# Mutating an antibody Fv against a bacterial toxin

The target is a bacterial toxin, or possibly one domain of it: MKSIKWGLLKNERLKTTRGASFEDIINSRLVAIKIHPHRKGQSIMLFEFKNYIWIAPYIEDEKDIFFKTLYPSRKYTKLYRKGELK

The starting Fv, with heavy (H:) and light (L:) chains each numbered sequentially: VH: QVQLLESGGKLVKPGGSLRLSCAASGFTFRGDLMIWIRQAPGKGLEWISYITNDGSLKIYADSLMGRFTISRDNAKNSLYLQMNSLRTEDTAVYYCARRDIIVPKDDEPLDKIGHWGQGTLVTVSS VL: DIVMTQSPLSLPVTPGEPASISCRSSQSLLYSSANDDLEWYLQKPGQSPQLLIYLVDNRFSGVPDRFSGSGSGTDFTLKISRVEAEDAGVYYCMQEFNERLTFGGGTKVEIK

Modelled complex:
């Protein structure tokens, strides 16, 4: 079992600047997991939070999953609402 | 048309206090994280502090030892730096800066220092 | 705090020649929470600094393609393929480990 971690100061900044915390997001419904299209060794988790798709890029090793940031996605929200997001 | 204008820099004696202001326009000030950065004459850049958009979180460089306080007034679109117990080493140009959000082609927003003020000179001398 | 060490401190360059500036961090940046941590800034004489490169190798809007960044971990490089007179100034690398900022000491590029 891997531990879930994130930067504490980053989490506080996300609450105020983007309106969501890592706690909010990990307690939301996971919709998809994808390989990060541009960053080697990273993946993204897609969550549905307040009727919007949020992207959580992360890295992992043998012990930990480390969430790096959070942001909402217009693109995946559109796909999700159409039933086209896998 | 983003504009950041610092003011209040002047000559102050060691041990004195000074309050710097930064007037912001051309963007939604209350939505952005704001930063103070300084540059001593002939020296490099040094980050001082930043404050989140609602003022709930204030972070300082360790080297300041609690002598400086960052604050903001979102109703006045203004950022402040209160400097106490000033030392000659605090002589510098003080820049107000904005953490811009850049949305790259992969839709991941990035927080960068994209806008800087002109700076205000603080001189601490006997 | 993470120390950013730049070299060289001064770099005289003949116009049209390449330039290369090095930046080394005291800790690896690979596992930082600020994945967009390594940036390059230019401060032209008498001006405020301006962003050139973010996320190690991405040019900011309006930055000419003669500027490029590279590196990973602790070692990072800014290259200018053909230096122009307008490129004169002091170049700074910057990182944002644990949401705290540190700048390198600067590299002064002078046009000969």

All structures and changes in binding described here are computed, and none has been checked by experiment.

## H:D106->R + L:N98->T

Predicted affinity is much lower than for the starting design. H:D106 in CDR-H3 rests against target H38, while L:N98 in CDR-L3 only grazes target L9. The variant cannot be placed reliably on the toxin, so its new contacts are unknown. Arginine may be repelled by the basic loop around target H38 and R39, but either mutation could be responsible.

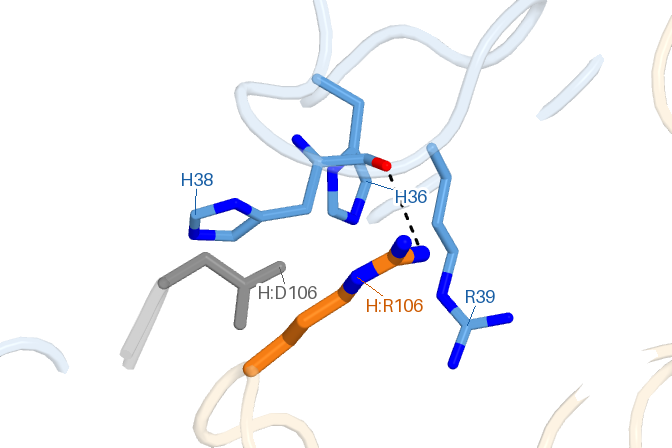
H:D106->R near target H36, H38 and R39, with the old side chain gray, the new one orange and target residues blue. Each close-up shows one of several predicted models, with close polar atoms joined by dashes; a bond that most other predictions lack is treated as absent in the text.

## H:E108->D + H:P109->L

This pair is predicted to diminish binding. In CDR-H3, H:E108 forms a hydrogen bond to target H36 and a salt bridge with R39, and both it and H:P109 lie against target Y71. The variant has no dependable modelled structure. Aspartate keeps the charge but shortens the reach, and replacing proline frees the backbone, so both could unsettle the loop.

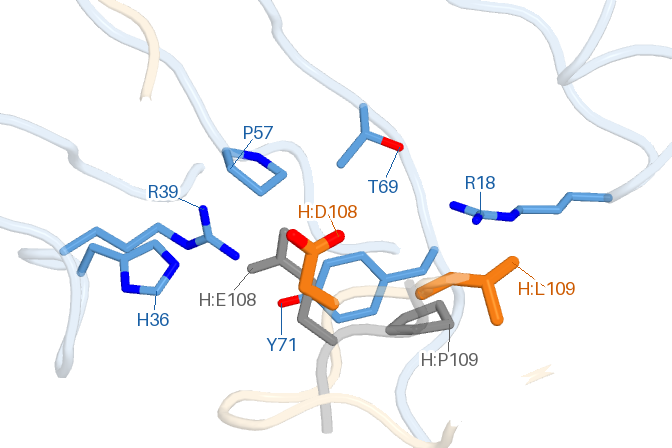
H:E108->D + H:P109->L overlaid on the earlier design's pose, near target R18, H36, R39 and Y71.

## H:E108->L + L:E99->L

Predicted binding is far weaker, and the binding geometry is uncertain. Each glutamate pairs with a target arginine in the starting design: H:E108 with R39, and L:E99 in CDR-L3 with R13. Leucine is similar in size but cannot form salt bridges, so the lost charges are a plausible cause.

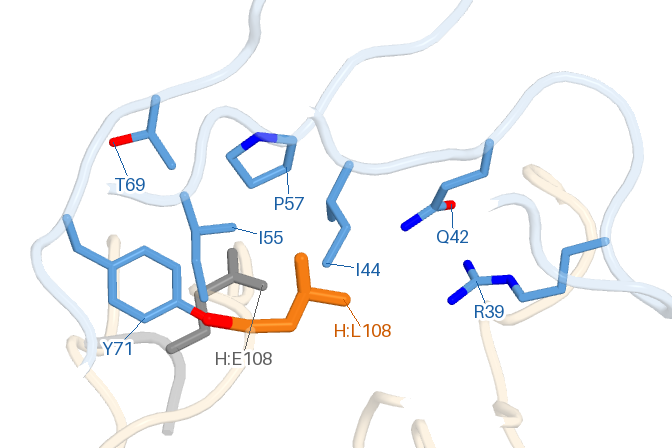
H:E108->L with target residues including R39, T69 and Y71.

## H:N53->H + L:Y31->H

The two histidines are predicted to be very harmful. H:N53 in CDR-H2 touches target T16, and L:Y31 in CDR-L1 sits on the hydrophobic strand residues I59 and F66 of the target. No trustworthy complex emerges. A polar imidazole may suit that patch poorly, though its effect cannot be separated from the heavy-chain mutation.

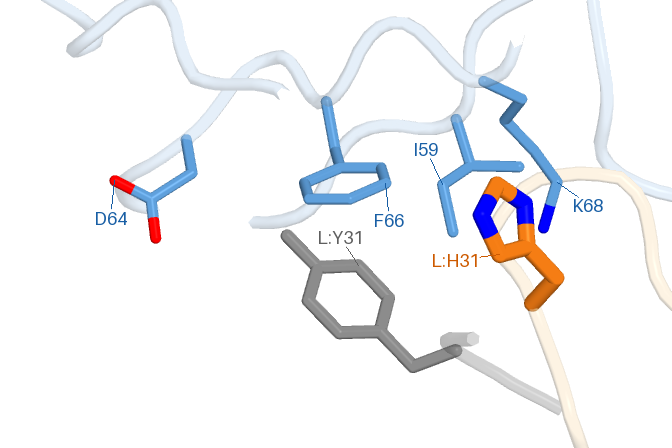
L:Y31->H overlaid on the earlier design's pose, beside target I59, D64, F66 and K68.

## H:N53->H + L:E99->D

This variant is inferior by the score, and its placement is unresolved. H:N53->H again puts a ring beside target T16. L:E99 lies along target L9 and K10 while pairing with R13, and the shorter aspartate may be unable to do both. With a different partner mutation each time, the histidine's own effect stays unknown.

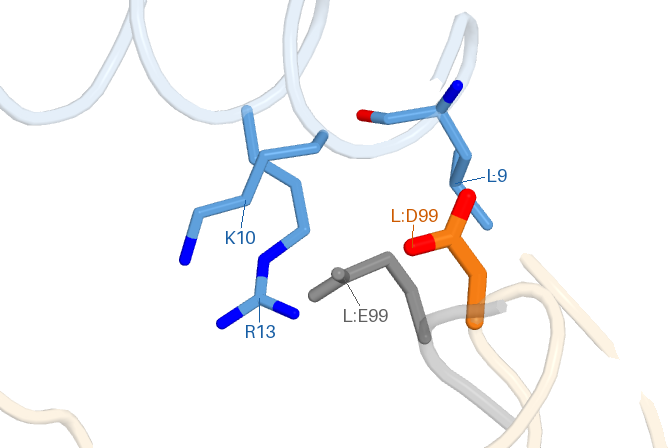
L:E99->D overlaid on the earlier design's pose, beside target L9, K10 and R13.

## H:D54->S + L:E99->Q

Predicted affinity is lower, with no reliable structure to inspect. H:D54 in CDR-H2 contacts target T16, and serine removes its charge. Glutamine preserves the length of L:E99 but cannot make its salt bridge to target R13. Together with the leucine and aspartate variants, this suggests that L:99 needs both length and charge, although none tests it alone.

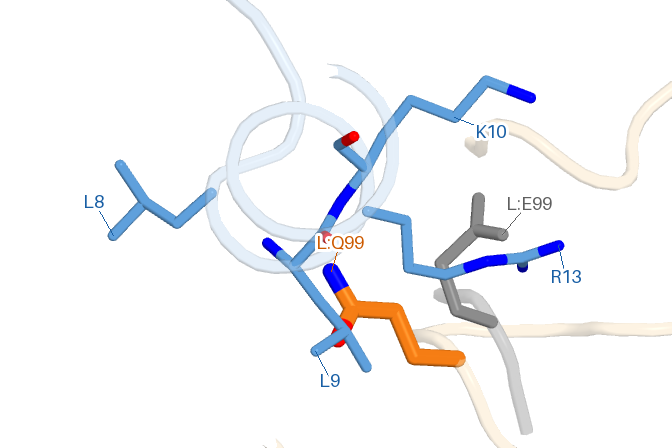
L:E99->Q overlaid on the earlier design's pose, beside target L8, L9, K10 and R13.

## L:Y31->L + L:S33->N

These CDR-L1 mutations are predicted to boost binding greatly, and both are carried forward. Leucine at L:31 keeps the tyrosine's contact with target F66 but gives up I59. L:S33 only brushes target F66 and K68, whereas asparagine lies against G41 and makes a backbone hydrogen bond with Q42.

Elsewhere, H:E108 now touches target R18, and L:E99 gains a salt bridge with K10. A compact hydrophobic residue and a new polar anchor may seat the whole Fv better, but the credit belongs to the pair.

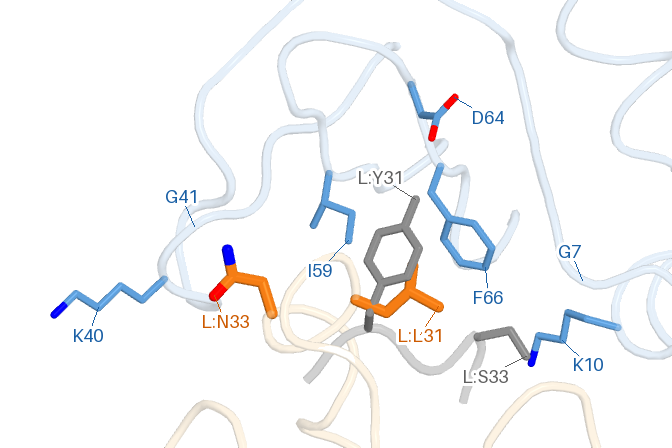
L:Y31->L + L:S33->N with target residues including G41, I59 and F66.

## L:L30->A + L:D37->E

Predicted binding is weaker than for the best design so far. Both CDR-L1 residues are peripheral: L:L30 skims target I59 and D61, and L:D37 skims R39 and K68. Alanine retains only a faint touch on I59, and glutamate makes no lasting contact. H:E108 also loses its salt bridge with target R18 and a hydrogen bond to T69, so the cost may be indirect.

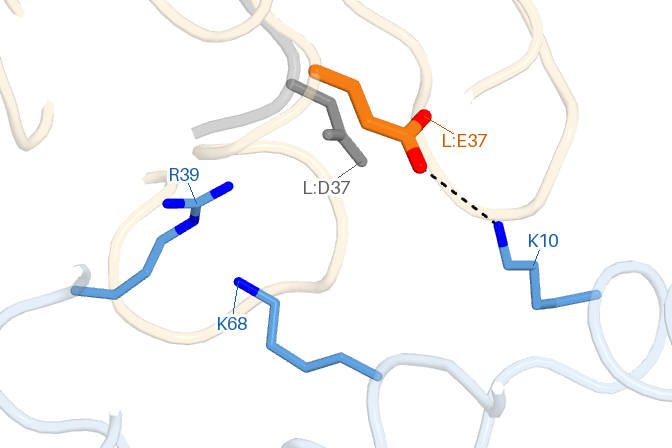
L:D37->E near target K10, R39 and K68.

## H:D111->S + L:F97->I

The combination is predicted to be harmful. H:D111 in CDR-H3 forms a salt bridge with target R13, and L:F97 in CDR-L3 packs against target F66. Neither smaller replacement holds a steady contact. H:E108 leaves target R18 and T69, and both it and L:D37 pair with R39. Those new bridges apparently fail to make up for the losses.

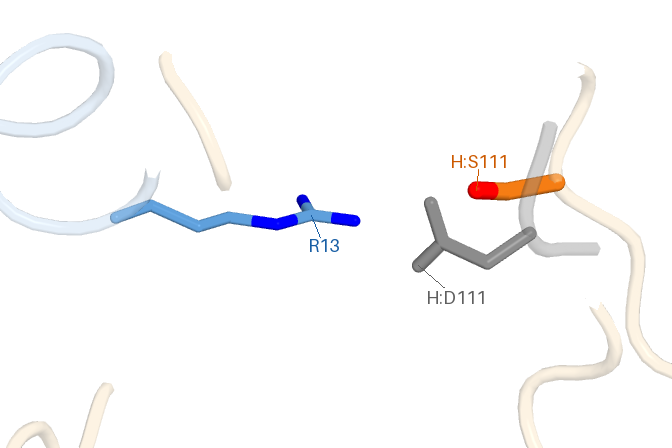
H:D111->S beside target R13.

## H:L33->R + L:L30->I

Predicted affinity is higher, making this the best design so far. In CDR-H1, arginine packs against target R13 as H:L33 did, but brings a like charge close to it. Isoleucine at L:30 touches target I59 and D61 as lightly as leucine did.

These local contacts do not explain the gain, which may come from rearrangement. H:R99 no longer sits close to target R13, H:E108 switches its salt bridge from target R18 to R39, H:P109 reaches R18, and L:A34 meets target K68.

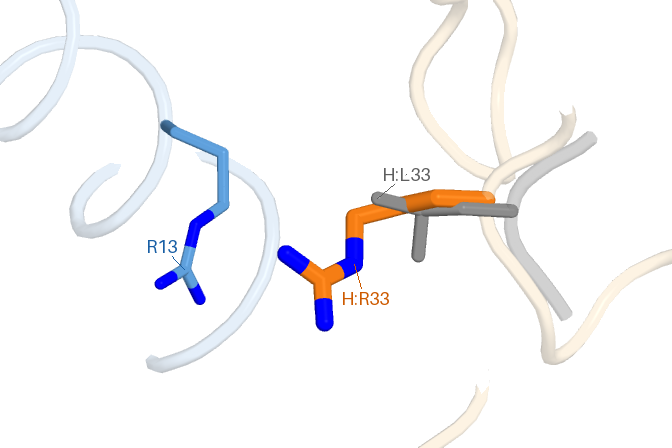
H:L33->R beside target R13.

## H:D111->Y + L:F97->R

This variant is far inferior by the score and has no convincing pose. H:D111 by now has only marginal contact with target R13, while L:F97 still rests on target F66. Tyrosine adds bulk and removes an acid, and arginine puts a charge against an aromatic surface. As with the earlier mutations here, either position could account for the loss.

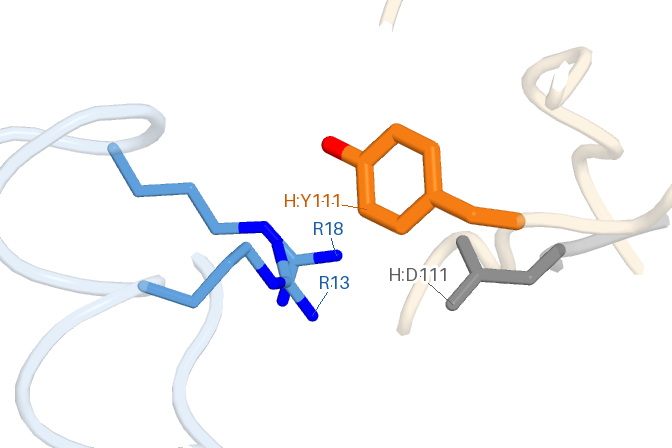
H:D111->Y overlaid on the earlier design's pose, near target R13 and R18.

## L:N98->M + L:R100->M

Two methionines in CDR-L3 are predicted to diminish binding sharply. In the best design so far, L:N98 touches target G7 and L9 and hydrogen-bonds to the backbone of L8, L9 and K10, while L:R100 leans on L9. The new arrangement is uncertain, but methionine lacks the amide that makes those bonds, which probably matters.

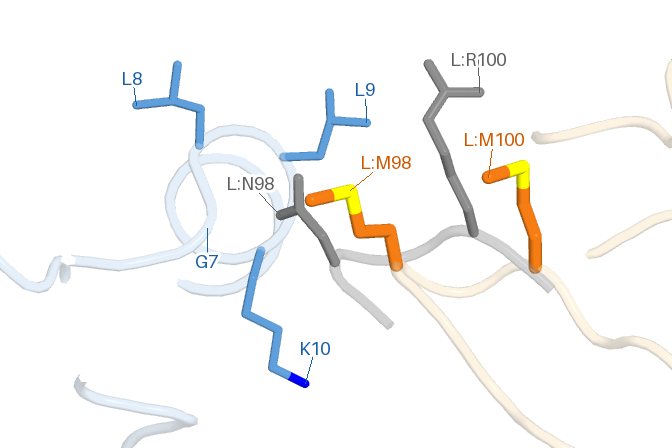
L:N98->M + L:R100->M beside target G7, L8, L9 and K10.

## H:S56->G + H:D107->E

Predicted binding is much weaker. Glycine in CDR-H2 loses the faint contact between H:S56 and target T16. In CDR-H3, H:D107 lies against target S73 and R74 and hydrogen-bonds to the backbone of R74 and K75. Glutamate keeps those bonds, adds one to S73, and packs on Y71 in place of R74. H:T52 and H:D106 also gain contacts, with target R13 and H38 respectively. The contacts leave the drop unexplained.

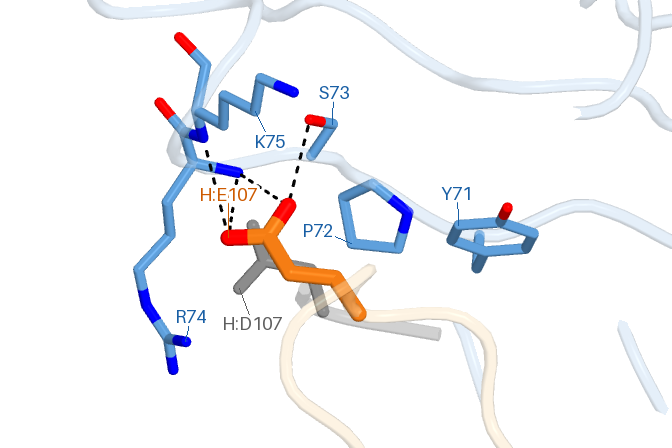
H:D107->E beside target Y71, P72, S73, R74 and K75.

## L:I30->F + L:L55->Q

This pair is predicted to be helpful and joins the best design so far. Where L:I30 hardly reaches target I59 and D61, phenylalanine spreads across I59, E60, D61, D64 and F66. Glutamine at L:55 in CDR-L2 maintains leucine's contact with target R39, while L:R100 slips off target L9. The ring's broader packing is the likeliest explanation, though a polar neighbor may also suit R39.

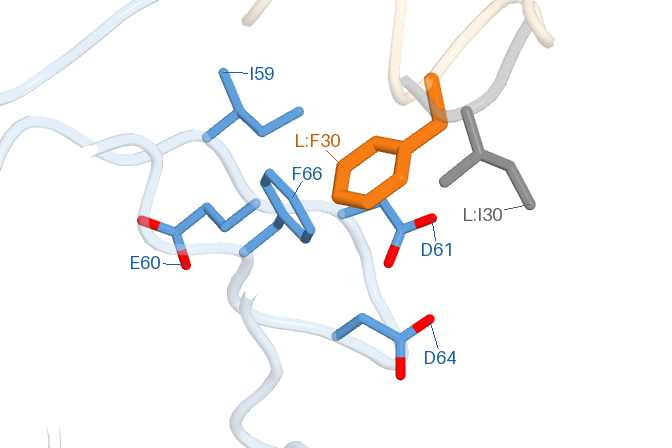
L:I30->F against target I59, E60, D61, D64 and F66.

## L:F30->M + L:D36->S

Predicted affinity falls steeply. Methionine covers the same target residues as L:F30 and adds I65. L:D36, also in CDR-L1, forms salt bridges with target R39 and K68, whereas serine offers only a hydrogen bond to K68. L:N33 loses its backbone bond with target Q42, although H:E108 gains a hydrogen bond to target H36. The missing salt bridges are the leading suspect, but a flexible methionine may also pack less well than a ring.

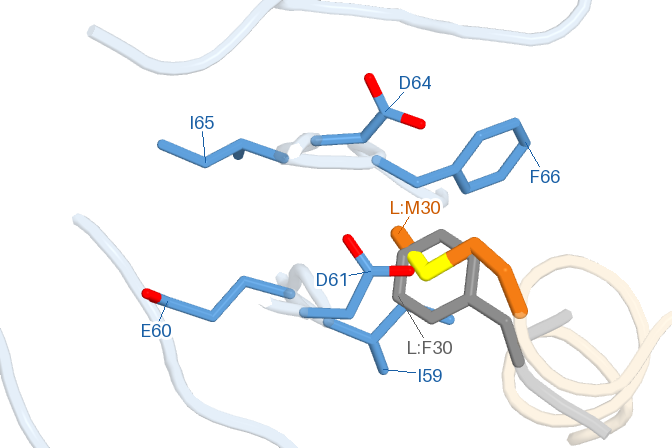
L:F30->M against target I59, E60, D61, D64, I65 and F66.

## H:N53->H + L:A34->G

These mutations are predicted to be strongly harmful. Histidine at H:53 skims target T16 and T17, much as asparagine skims T17. L:A34 in CDR-L1 lightly touches target Q42, I59 and K68. Glycine makes a backbone hydrogen bond with Q42, but L:N33 loses its own, and H:L57 lifts off target E12 and R13. Glycine may loosen CDR-L1, while histidine may displace CDR-H2.

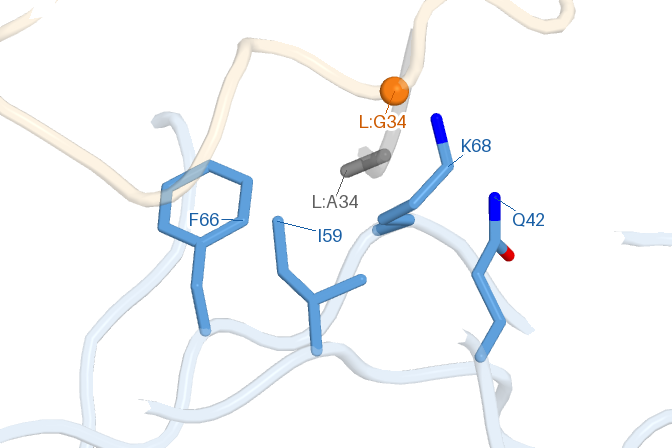
L:A34->G near target Q42, I59, F66 and K68.

## H:Y50->D + L:L31->N

By the score this variant is greatly inferior, and its position on the toxin is uncertain. H:Y50 in CDR-H2 has little contact with target R13, but its ring may support neighboring loops in a way aspartate cannot. Asparagine makes L:31 polar where leucine meets target F66. Like the histidine variant, this is consistent with a preference for hydrophobic packing there.

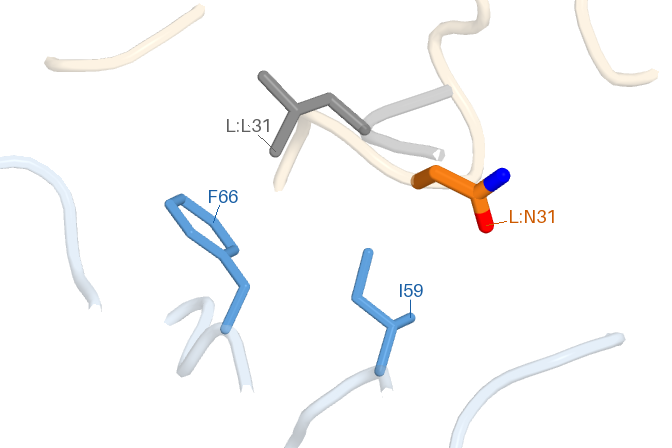
L:L31->N overlaid on the earlier design's pose, beside target I59 and F66.

## H:P109->L + L:D37->F

Predicted binding is far weaker, with no credible complex. H:P109 packs against target R18 and Y71, and L:D37 just reaches target K68. Leucine may again cost CDR-H3 its shape, while phenylalanine replaces a small acid with a bulky ring near a positive charge. Neither effect is isolated.

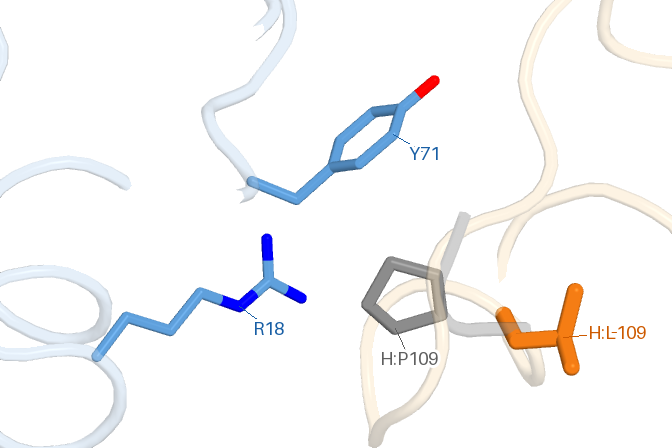
H:P109->L beside target R18 and Y71.

## The final design and what the predictions favor

The best design overall carries H:L33->R + L:L30->F + L:Y31->L + L:S33->N + L:L55->Q. Its predicted affinity is much higher than at the start, and its interface is modelled with confidence.

Its sequence is: VH: QVQLLESGGKLVKPGGSLRLSCAASGFTFRGDRMIWIRQAPGKGLEWISYITNDGSLKIYADSLMGRFTISRDNAKNSLYLQMNSLRTEDTAVYYCARRDIIVPKDDEPLDKIGHWGQGTLVTVSS VL: DIVMTQSPLSLPVTPGEPASISCRSSQSLFLSNANDDLEWYLQKPGQSPQLLIYQVDNRFSGVPDRFSGSGSGTDFTLKISRVEAEDAGVYYCMQEFNERLTFGGGTKVEIK

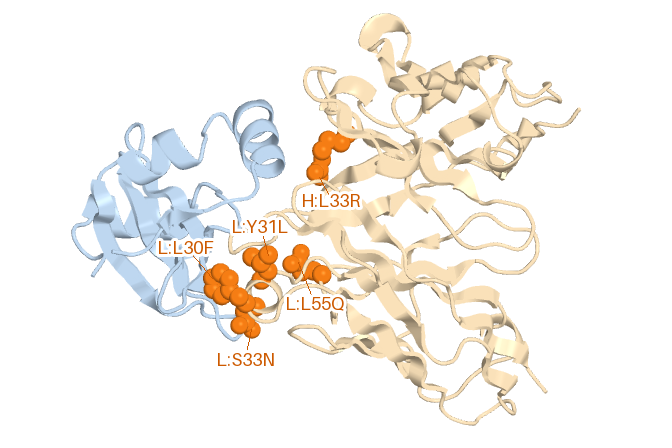
The final complex, with the target pale blue, the binder pale orange and side chains that differ from the start as orange spheres.

The predictions favor hydrophobic packing around target I59 and F66, with aromatic rings at L:30 and L:97 and leucine at L:31. H:I59 covers target L9, H:L57 lies on target E12 and R13, and H:E108 and H:P109 meet target Y71.

The toxin's basic residues call for well-placed acids. L:D36 pairs with target R39 and K68, L:E99 with K10 and R13, L:E96 with K10, and H:D107 with R74. H:R33 beside target R13 is an exception whose contribution remains unclear. Asparagines supply further anchors: L:N98 to the backbone of target L8 through K10, and L:N33 through a backbone hydrogen bond with Q42.

Since every variant changes two residues, these preferences are inferences. The predictions argue against neutralizing or resizing the interface acids, placing polar or charged side chains against target F66, and replacing L:N98 or H:P109. They also disfavor the variants that introduce glycine into a loop or histidine at H:53.